# Changing a helical minibinder against a Populus Copia-like domain

The target is the Retrotransposon Copia-like N-terminal domain-containing protein from Populus, possibly a single domain of it.

Target sequence: MATENPSAPLPFTTLIHLITVKLSSANYLIWHSQILPFIASQDVLVGHIDGSIVPHPKFDSLNSQTPSDKYLSWKEANQHLFCLLRSSLTGEALAEIVGLFTAHDVWLALETTFNHRSKAREIHLKDE

Starting binder: SERLAELMEIARKAFDDYIENGGIDEKEAEDALRELEKMQKEEPSAVVRTYINTLRTLLKRVQ

A model of the two together, with the target as the first chain:
């Protein structure tokens, strides 16, 4: 048993193993309650899920010959979140995210598709 | 549908152009966005919603 370093973020390979409920049509709230705290525990990742961090162009200017630091930071976080989210999905859920561009889009699509009953109920209550 | 697949390709091209060049064909993206917004109003879907959000984000960043 390895002793955890409480000041370091968990590696993504460890996070994948902690995801025991894979998203299907029956379990969005359970899946959401399990995965969101892991993402939120890493401040750099929260903005990629809630959309406050948007994609950055590869180069800062036409004169640049190397990708910008902002692009590299965005791409790295986005790719890690893609990997985490995909590993937490059943094939049913994977079908819903084919062709999406960002982890934010994946998060939005999964919420929209699988949190359907909760959204319909919430709209009904607001119309009171 | 076949038209949705075409609009998705337009959105993919816009995203790739934005990443690689920092700019997009704005007229093409705006036309696609308008059509996707019409589709979403007529028959809501999660896929259409995310493509609308992506195109809006790209247009805001380049304009």
């Amino acid at each position: 048993m390895a002793t955890e370093n409480p000041s370091a973020p968990l590696p993504f390979t460890t996070l994948i193993h902690l995801i025991t409920v894979k998203l299907s049509s029956a379990n969005y709230l359970i899946w959401h309650s399990q995965i969101l705290p892991f993402i939120a525990s890493q401040d750099v990742l929260v903005g990629h899920i809630d959309g406050s961090i948007v994609p950055h162009p590869k180069f800062d200017s036409l004169n640049s010959q190397t990708p910008s630091d902002k692009y590299l930071s965005w791409k790295e976080a986005n790719q890690h979140l893609f990997c985490l989210l995909r590993s937490s999905l059943t094939g049913e859920a994977l079908a819903e995210i084919v062709g999406l561009f960002t982890a934010h889009d994946v998060w939005l699509a999964l919420e929209t598709t699988f949190n359907h009953r909760s959204k319909a109920r919430e709209i009904h209550l607001k119309d009171e | 549908s076949e038209r949705l697949a075409e609009l998705m390709e337009i959105a993919r091209k816009a995203f790739d152009d934005y990443i690689e060049n920092g700019g997009i064909d704005e007229k093409e993206a705006e036309d696609a966005l308008r059509e996707l917004e019409k589709m979403q109003k007529e028959e809501p879907s999660a896929v259409v919603r995310t493509y609308i959000n992506t195109l809006r984000t790209l247009l805001k960043r380049v304009q």

None of these binders has been made or tested; all structures and binding effects are predictions.

## Binder helix 3

Round 1 changes T to H at position 54. The threonine rests against target F101 and hydrogen-bonds to target D105. The variant is probably a worse binder, and the starting design remains the parent. No reliable bound structure emerges, perhaps because an imidazole is too large for the space a small hydroxyl side chain fills.

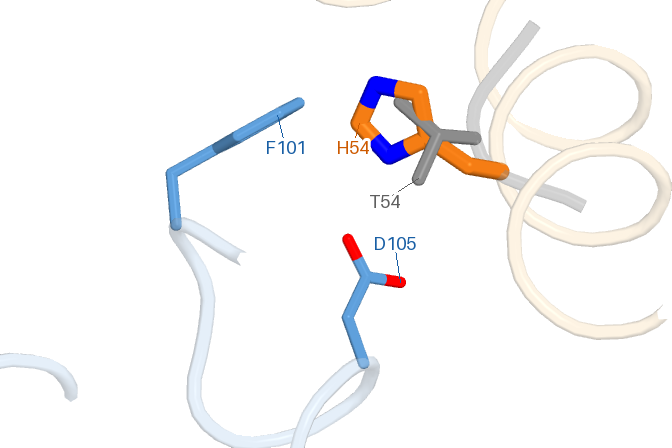
T to H at position 54, with the old side chain gray, the new one orange, and target F101 and D105 blue. The close-ups each come from a single predicted structure, whose polar contacts are dashed; the text goes by what most predictions agree on, which may be fewer bonds.

Round 2 changes V to R at position 47 and R to M at position 61. V47 grazes target E96, and R61 lies against target V54. In the model, the pair enhances binding and gives a new parent. R47 hydrogen-bonds to the backbone of target A95, while M61 keeps the contact with target V54. Arginine's reach may help, though neither change is tried alone.

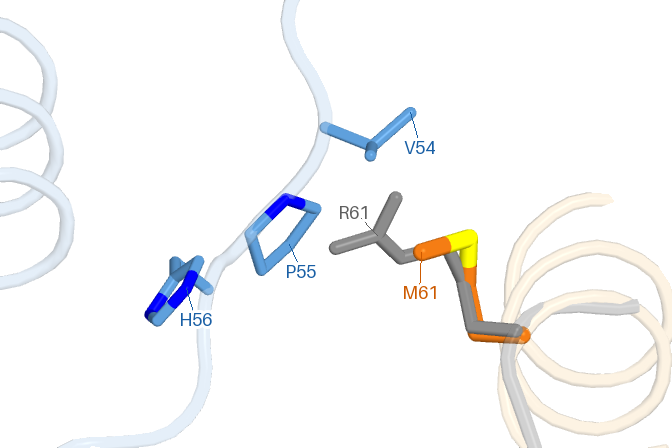
R to M at position 61, beside target V54, P55 and H56.

## Around the target loops at P55 and F101

Round 3 introduces Y to D at position 18, in helix 1. The tyrosine hydrogen-bonds to the backbone of target P55 and covers P55, H56 and P57. This is expected to lower binding sharply, so the parent stays. The variant has no dependable placement on the target. Aspartate probably lacks both the reach for that bond and a flat face for the prolines.

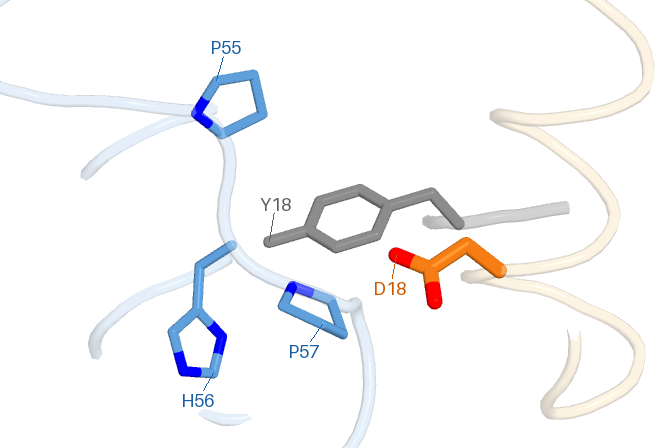
Y to D at position 18, overlaid on the parent's pose, near target P55, H56 and P57.

Round 4 changes M to F at position 8 and R to T at position 49. These residues only brush target F101 and T112, respectively. The predicted hold is neither tighter nor looser, and the parent is kept. F8 finds no lasting contact and T49 just reaches target L108, suggesting that little is lost or gained.

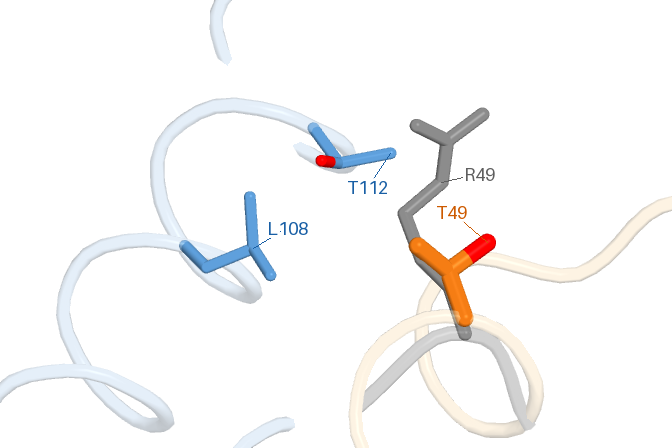
R to T at position 49, near target L108 and T112.

Round 5 combines I to W at position 19 with Y to L at position 51. I19 sits against target Y71 and shares a backbone-to-backbone hydrogen bond with target K58. Y51 bonds to the backbone of target G99 and touches L100 and F101. Predicted affinity is far lower than the parent's, and both changes are dropped. The complex is too uncertain to interpret, and this round alone cannot separate added bulk at 19 from the lost ring at 51.

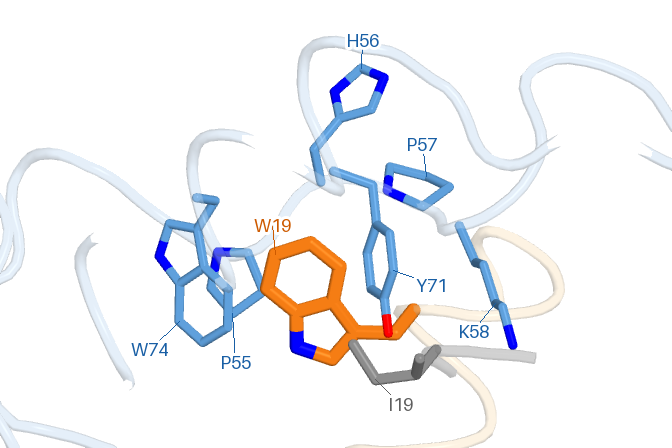
I to W at position 19, among target P55, H56, P57, K58, Y71 and W74.

Round 6 changes R to F at position 12, where the arginine leans on target F101. The result is probably a much worse binder and is not kept. No trustworthy pose results. A rigid ring may fit beside target F101 less easily than a flexible chain does.

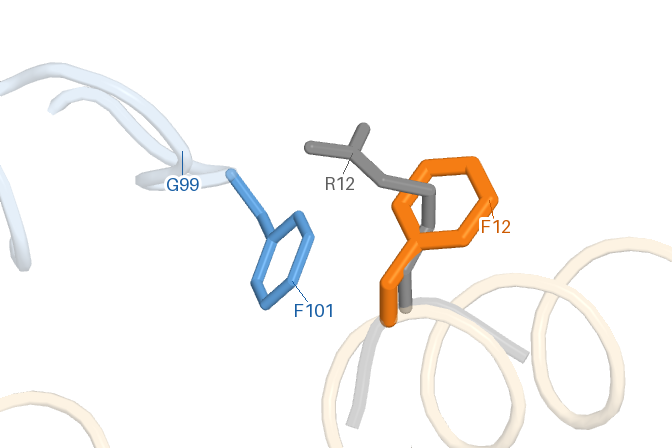
R to F at position 12, beside target G99 and F101.

Round 7 models A to F at position 11 with R to V at position 12. Both original residues touch target F101. The pair appears to impair predicted binding severely, leaving the parent in place. Again the binding pose is uncertain. Crowding at 11, a shorter chain at 12, or both could be responsible.

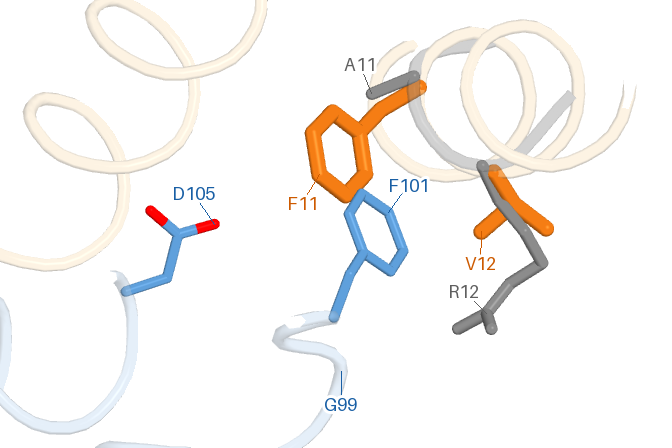
A to F at position 11 and R to V at position 12, overlaid on the parent's pose, with target G99, F101 and D105.

Round 8 introduces Y to L at position 51 alone, replacing the tyrosine that meets target G99, L100 and F101. Binding is expected to stay about the same, and the parent is retained. L51 makes no persistent contact, so the tyrosine's interactions seem dispensable. This points to tryptophan at 19 as the main problem in round 5.

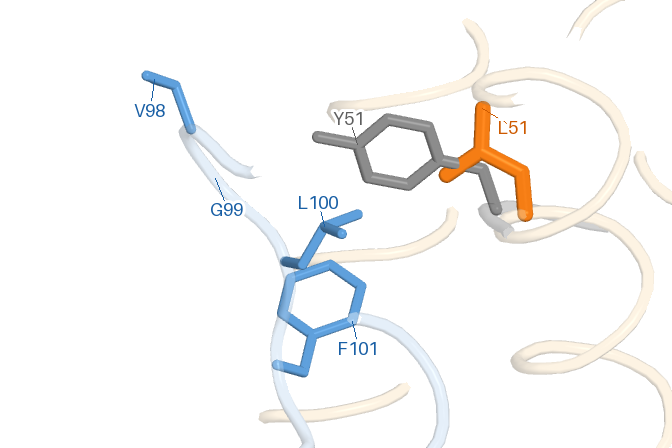
Y to L at position 51, along target V98, G99, L100 and F101.

## The L108 helix and neighboring loops

Round 9 changes T to V at position 50. The threonine touches target L100, D105, L108 and A109. The modeled hold is tighter, and this variant becomes the parent. V50 keeps all these neighbors except L100. Binder R47 gains a hydrogen bond to the target's E96 backbone, and binder N53 switches its bond from target D105 to H104. Replacing a hydroxyl with a methyl likely suits this largely nonpolar patch without adding bulk.

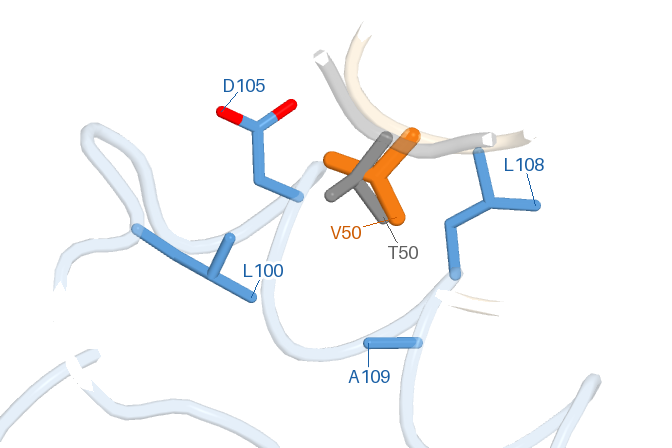
T to V at position 50, with target L100, D105, L108 and A109.

Round 10 pairs Y to V at position 18 with R to K at position 47. Y18 bonds to the target's P55 backbone and lies on P55 and P57; R47 bonds to the backbone of target E96 and V98. Computed affinity falls far below the parent's, and the pair is discarded. V18 scarcely reaches P57, and K47 keeps only the V98 bond. Binder Y51 gains a bond to target G99 and binder M61 a contact with P55, apparently without compensating. Round 3 makes the missing tyrosine a likely cause, although lysine may contribute.

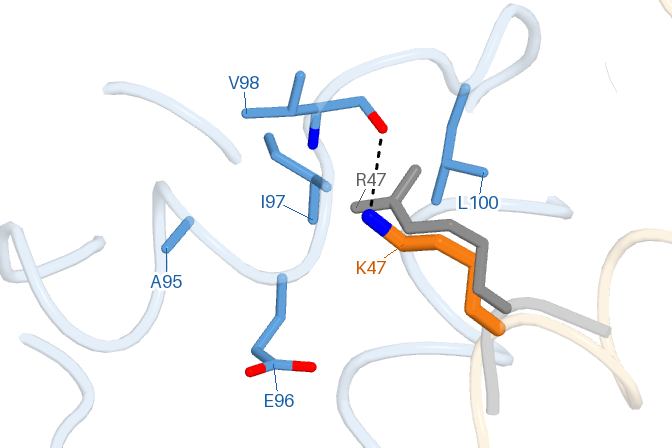
R to K at position 47, beside target A95, E96, I97, V98 and L100.

Round 11 changes E to G at position 9, which has no regular contact with the target. This is probably a neutral change and is not adopted. G9 also stays clear of the target, while binder Y51 picks up target L100. Glycine can destabilize a helix, but no cost is evident here.

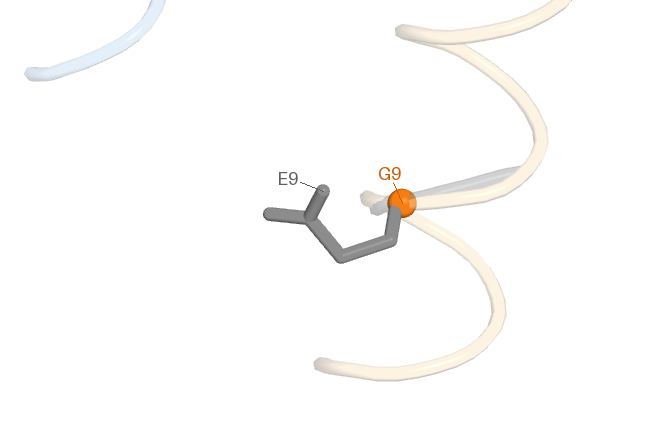
E to G at position 9, with no target residue near enough to draw.

Round 12 models M to H at position 8 and M to Q at position 61. M8 has no stable contact, and M61 touches target V54. Together they enhance predicted binding and are carried forward. H8 settles against target G99 and F101, Q61 still meets target V54, and binder Y51 leaves F101. The histidine's contacts offer a plausible explanation, which phenylalanine did not achieve in round 4, but the glutamine may share the credit.

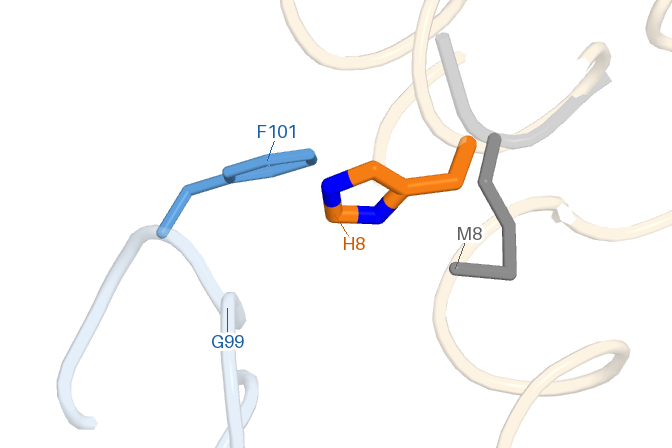
M to H at position 8, against target G99 and F101.

## Helices 1 and 3 across the aromatic residues

Round 13 introduces R to Y at position 12 and N to H at position 53. R12 touches target F101; N53 bonds to target H104 and touches L108. The pair is expected to lower binding, and the parent stands. Y12 and H53 preserve those interactions, and H53 adds packing against H104, so the contacts do not explain the decline.

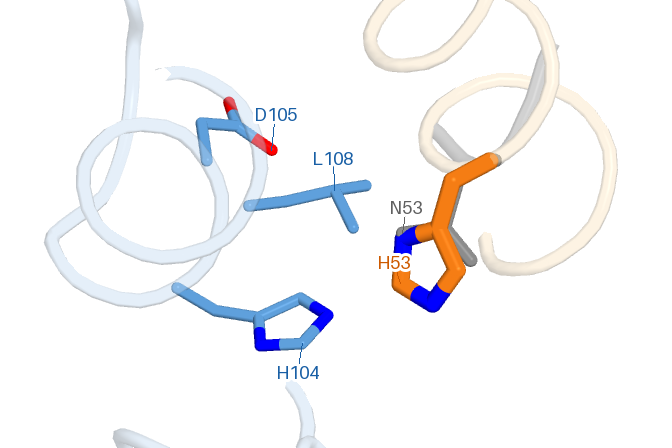
N to H at position 53, near target H104, D105 and L108.

Round 14 changes I to A at position 19 and V to T at position 50. I19 touches target Y71 and bonds through its backbone to K58; V50 meets target D105, L108 and A109. The predicted hold is much looser, and neither change is kept. A19 retains the backbone bond but loses Y71, while T50 trades L108 for L100. Binder F15 loses target W74 and binder R47 its A95 bond, though binder A46 gains A109 and binder N53 bonds to D105. Undoing round 9 probably costs something, and alanine may leave a gap beside Y71.

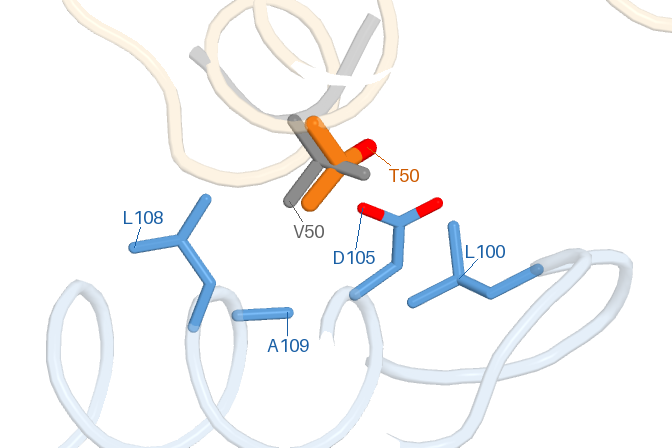
V to T at position 50, with target L100, D105, L108 and A109.

Round 15 changes I to Y at position 19, again replacing the side chain against target Y71. Modeled affinity is far lower, so the parent is unchanged. Y19 keeps Y71 and the K58 backbone bond and adds target P55 and H56, but binder F15 loses target W74. Alongside tryptophan and alanine, this suggests that position 19 needs a middle size that lets F15 sit properly.

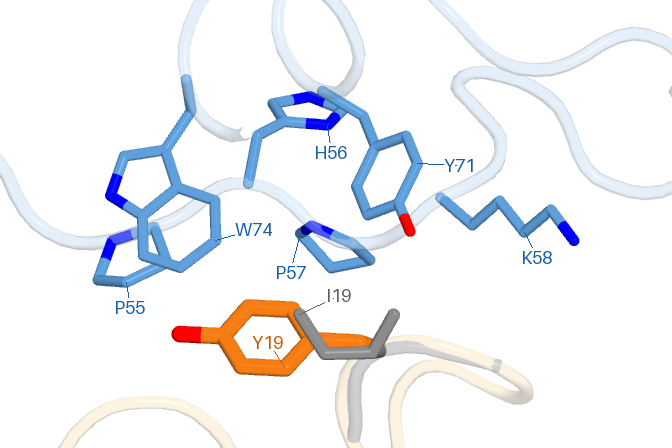
I to Y at position 19, among target P55, H56, P57, K58, Y71 and W74.

Round 16 changes F to R at position 15. The phenylalanine nests among target P55, W74, F101 and T102. The variant is probably a far worse binder and is set aside. R15 retains only F101, which binder H8 and A11 both lose. Binder R47 gives up its A95 bond and touches target L100. A charged chain likely cannot replace a ring in this mostly hydrophobic pocket.

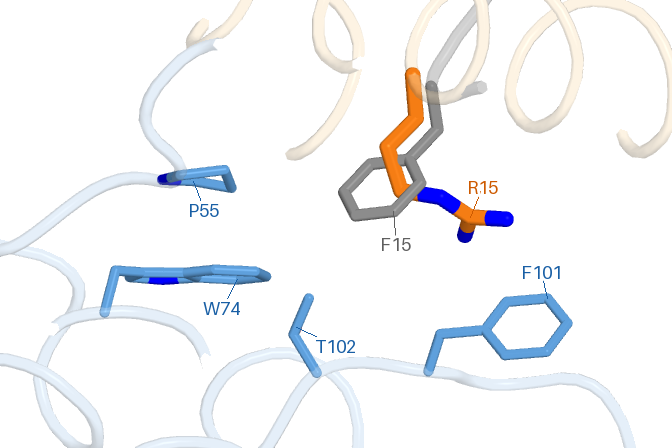
F to R at position 15, with target P55, W74, F101 and T102.

## What the target wants

The best design is the round 12 variant, predicted to bind far better than the start, with a confidently modeled interface. It carries M to H at position 8, V to R at position 47, T to V at position 50 and R to Q at position 61.

Final binder: SERLAELHEIARKAFDDYIENGGIDEKEAEDALRELEKMQKEEPSARVRVYINTLRTLLKQVQ

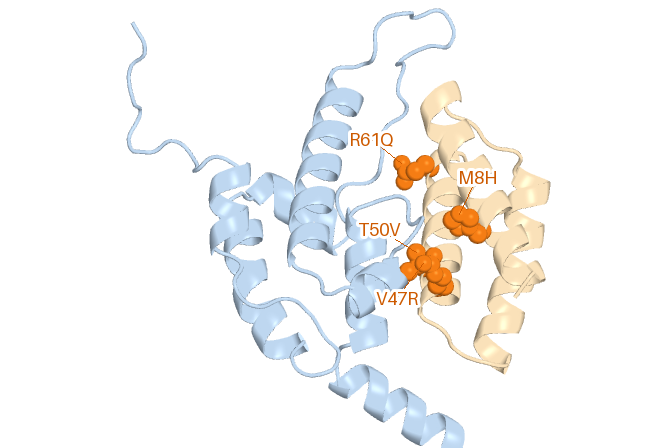
The final complex, with the target pale blue, the binder pale orange and side chains that differ from the start as orange spheres.

On binder helix 1, the predictions favor F15 in the pocket by target W74 and F101, Y18 along the target's P55 loop, and a medium aliphatic side chain, I19, against target Y71. They favor keeping the flexible R12 and small A11 beside target F101, although position 11 was changed only in a pair. Binder E20 forms a salt bridge with target K58 but was never varied.

On helix 3, they favor nonpolar V50 against target L108 and A109, and compact T54 bonding to target D105. R47, which bonds to the target backbone at A95, E96 and V98, is supported only through paired changes, as are H8 and Q61. Positions 9, 49 and 51 look more tolerant.

The predictions argue against charge at 15, short side chains at 18, and aromatic rings at 12, 19 or 54. Around this target's loops, they favor a well-sized side chain over one that merely touches more residues.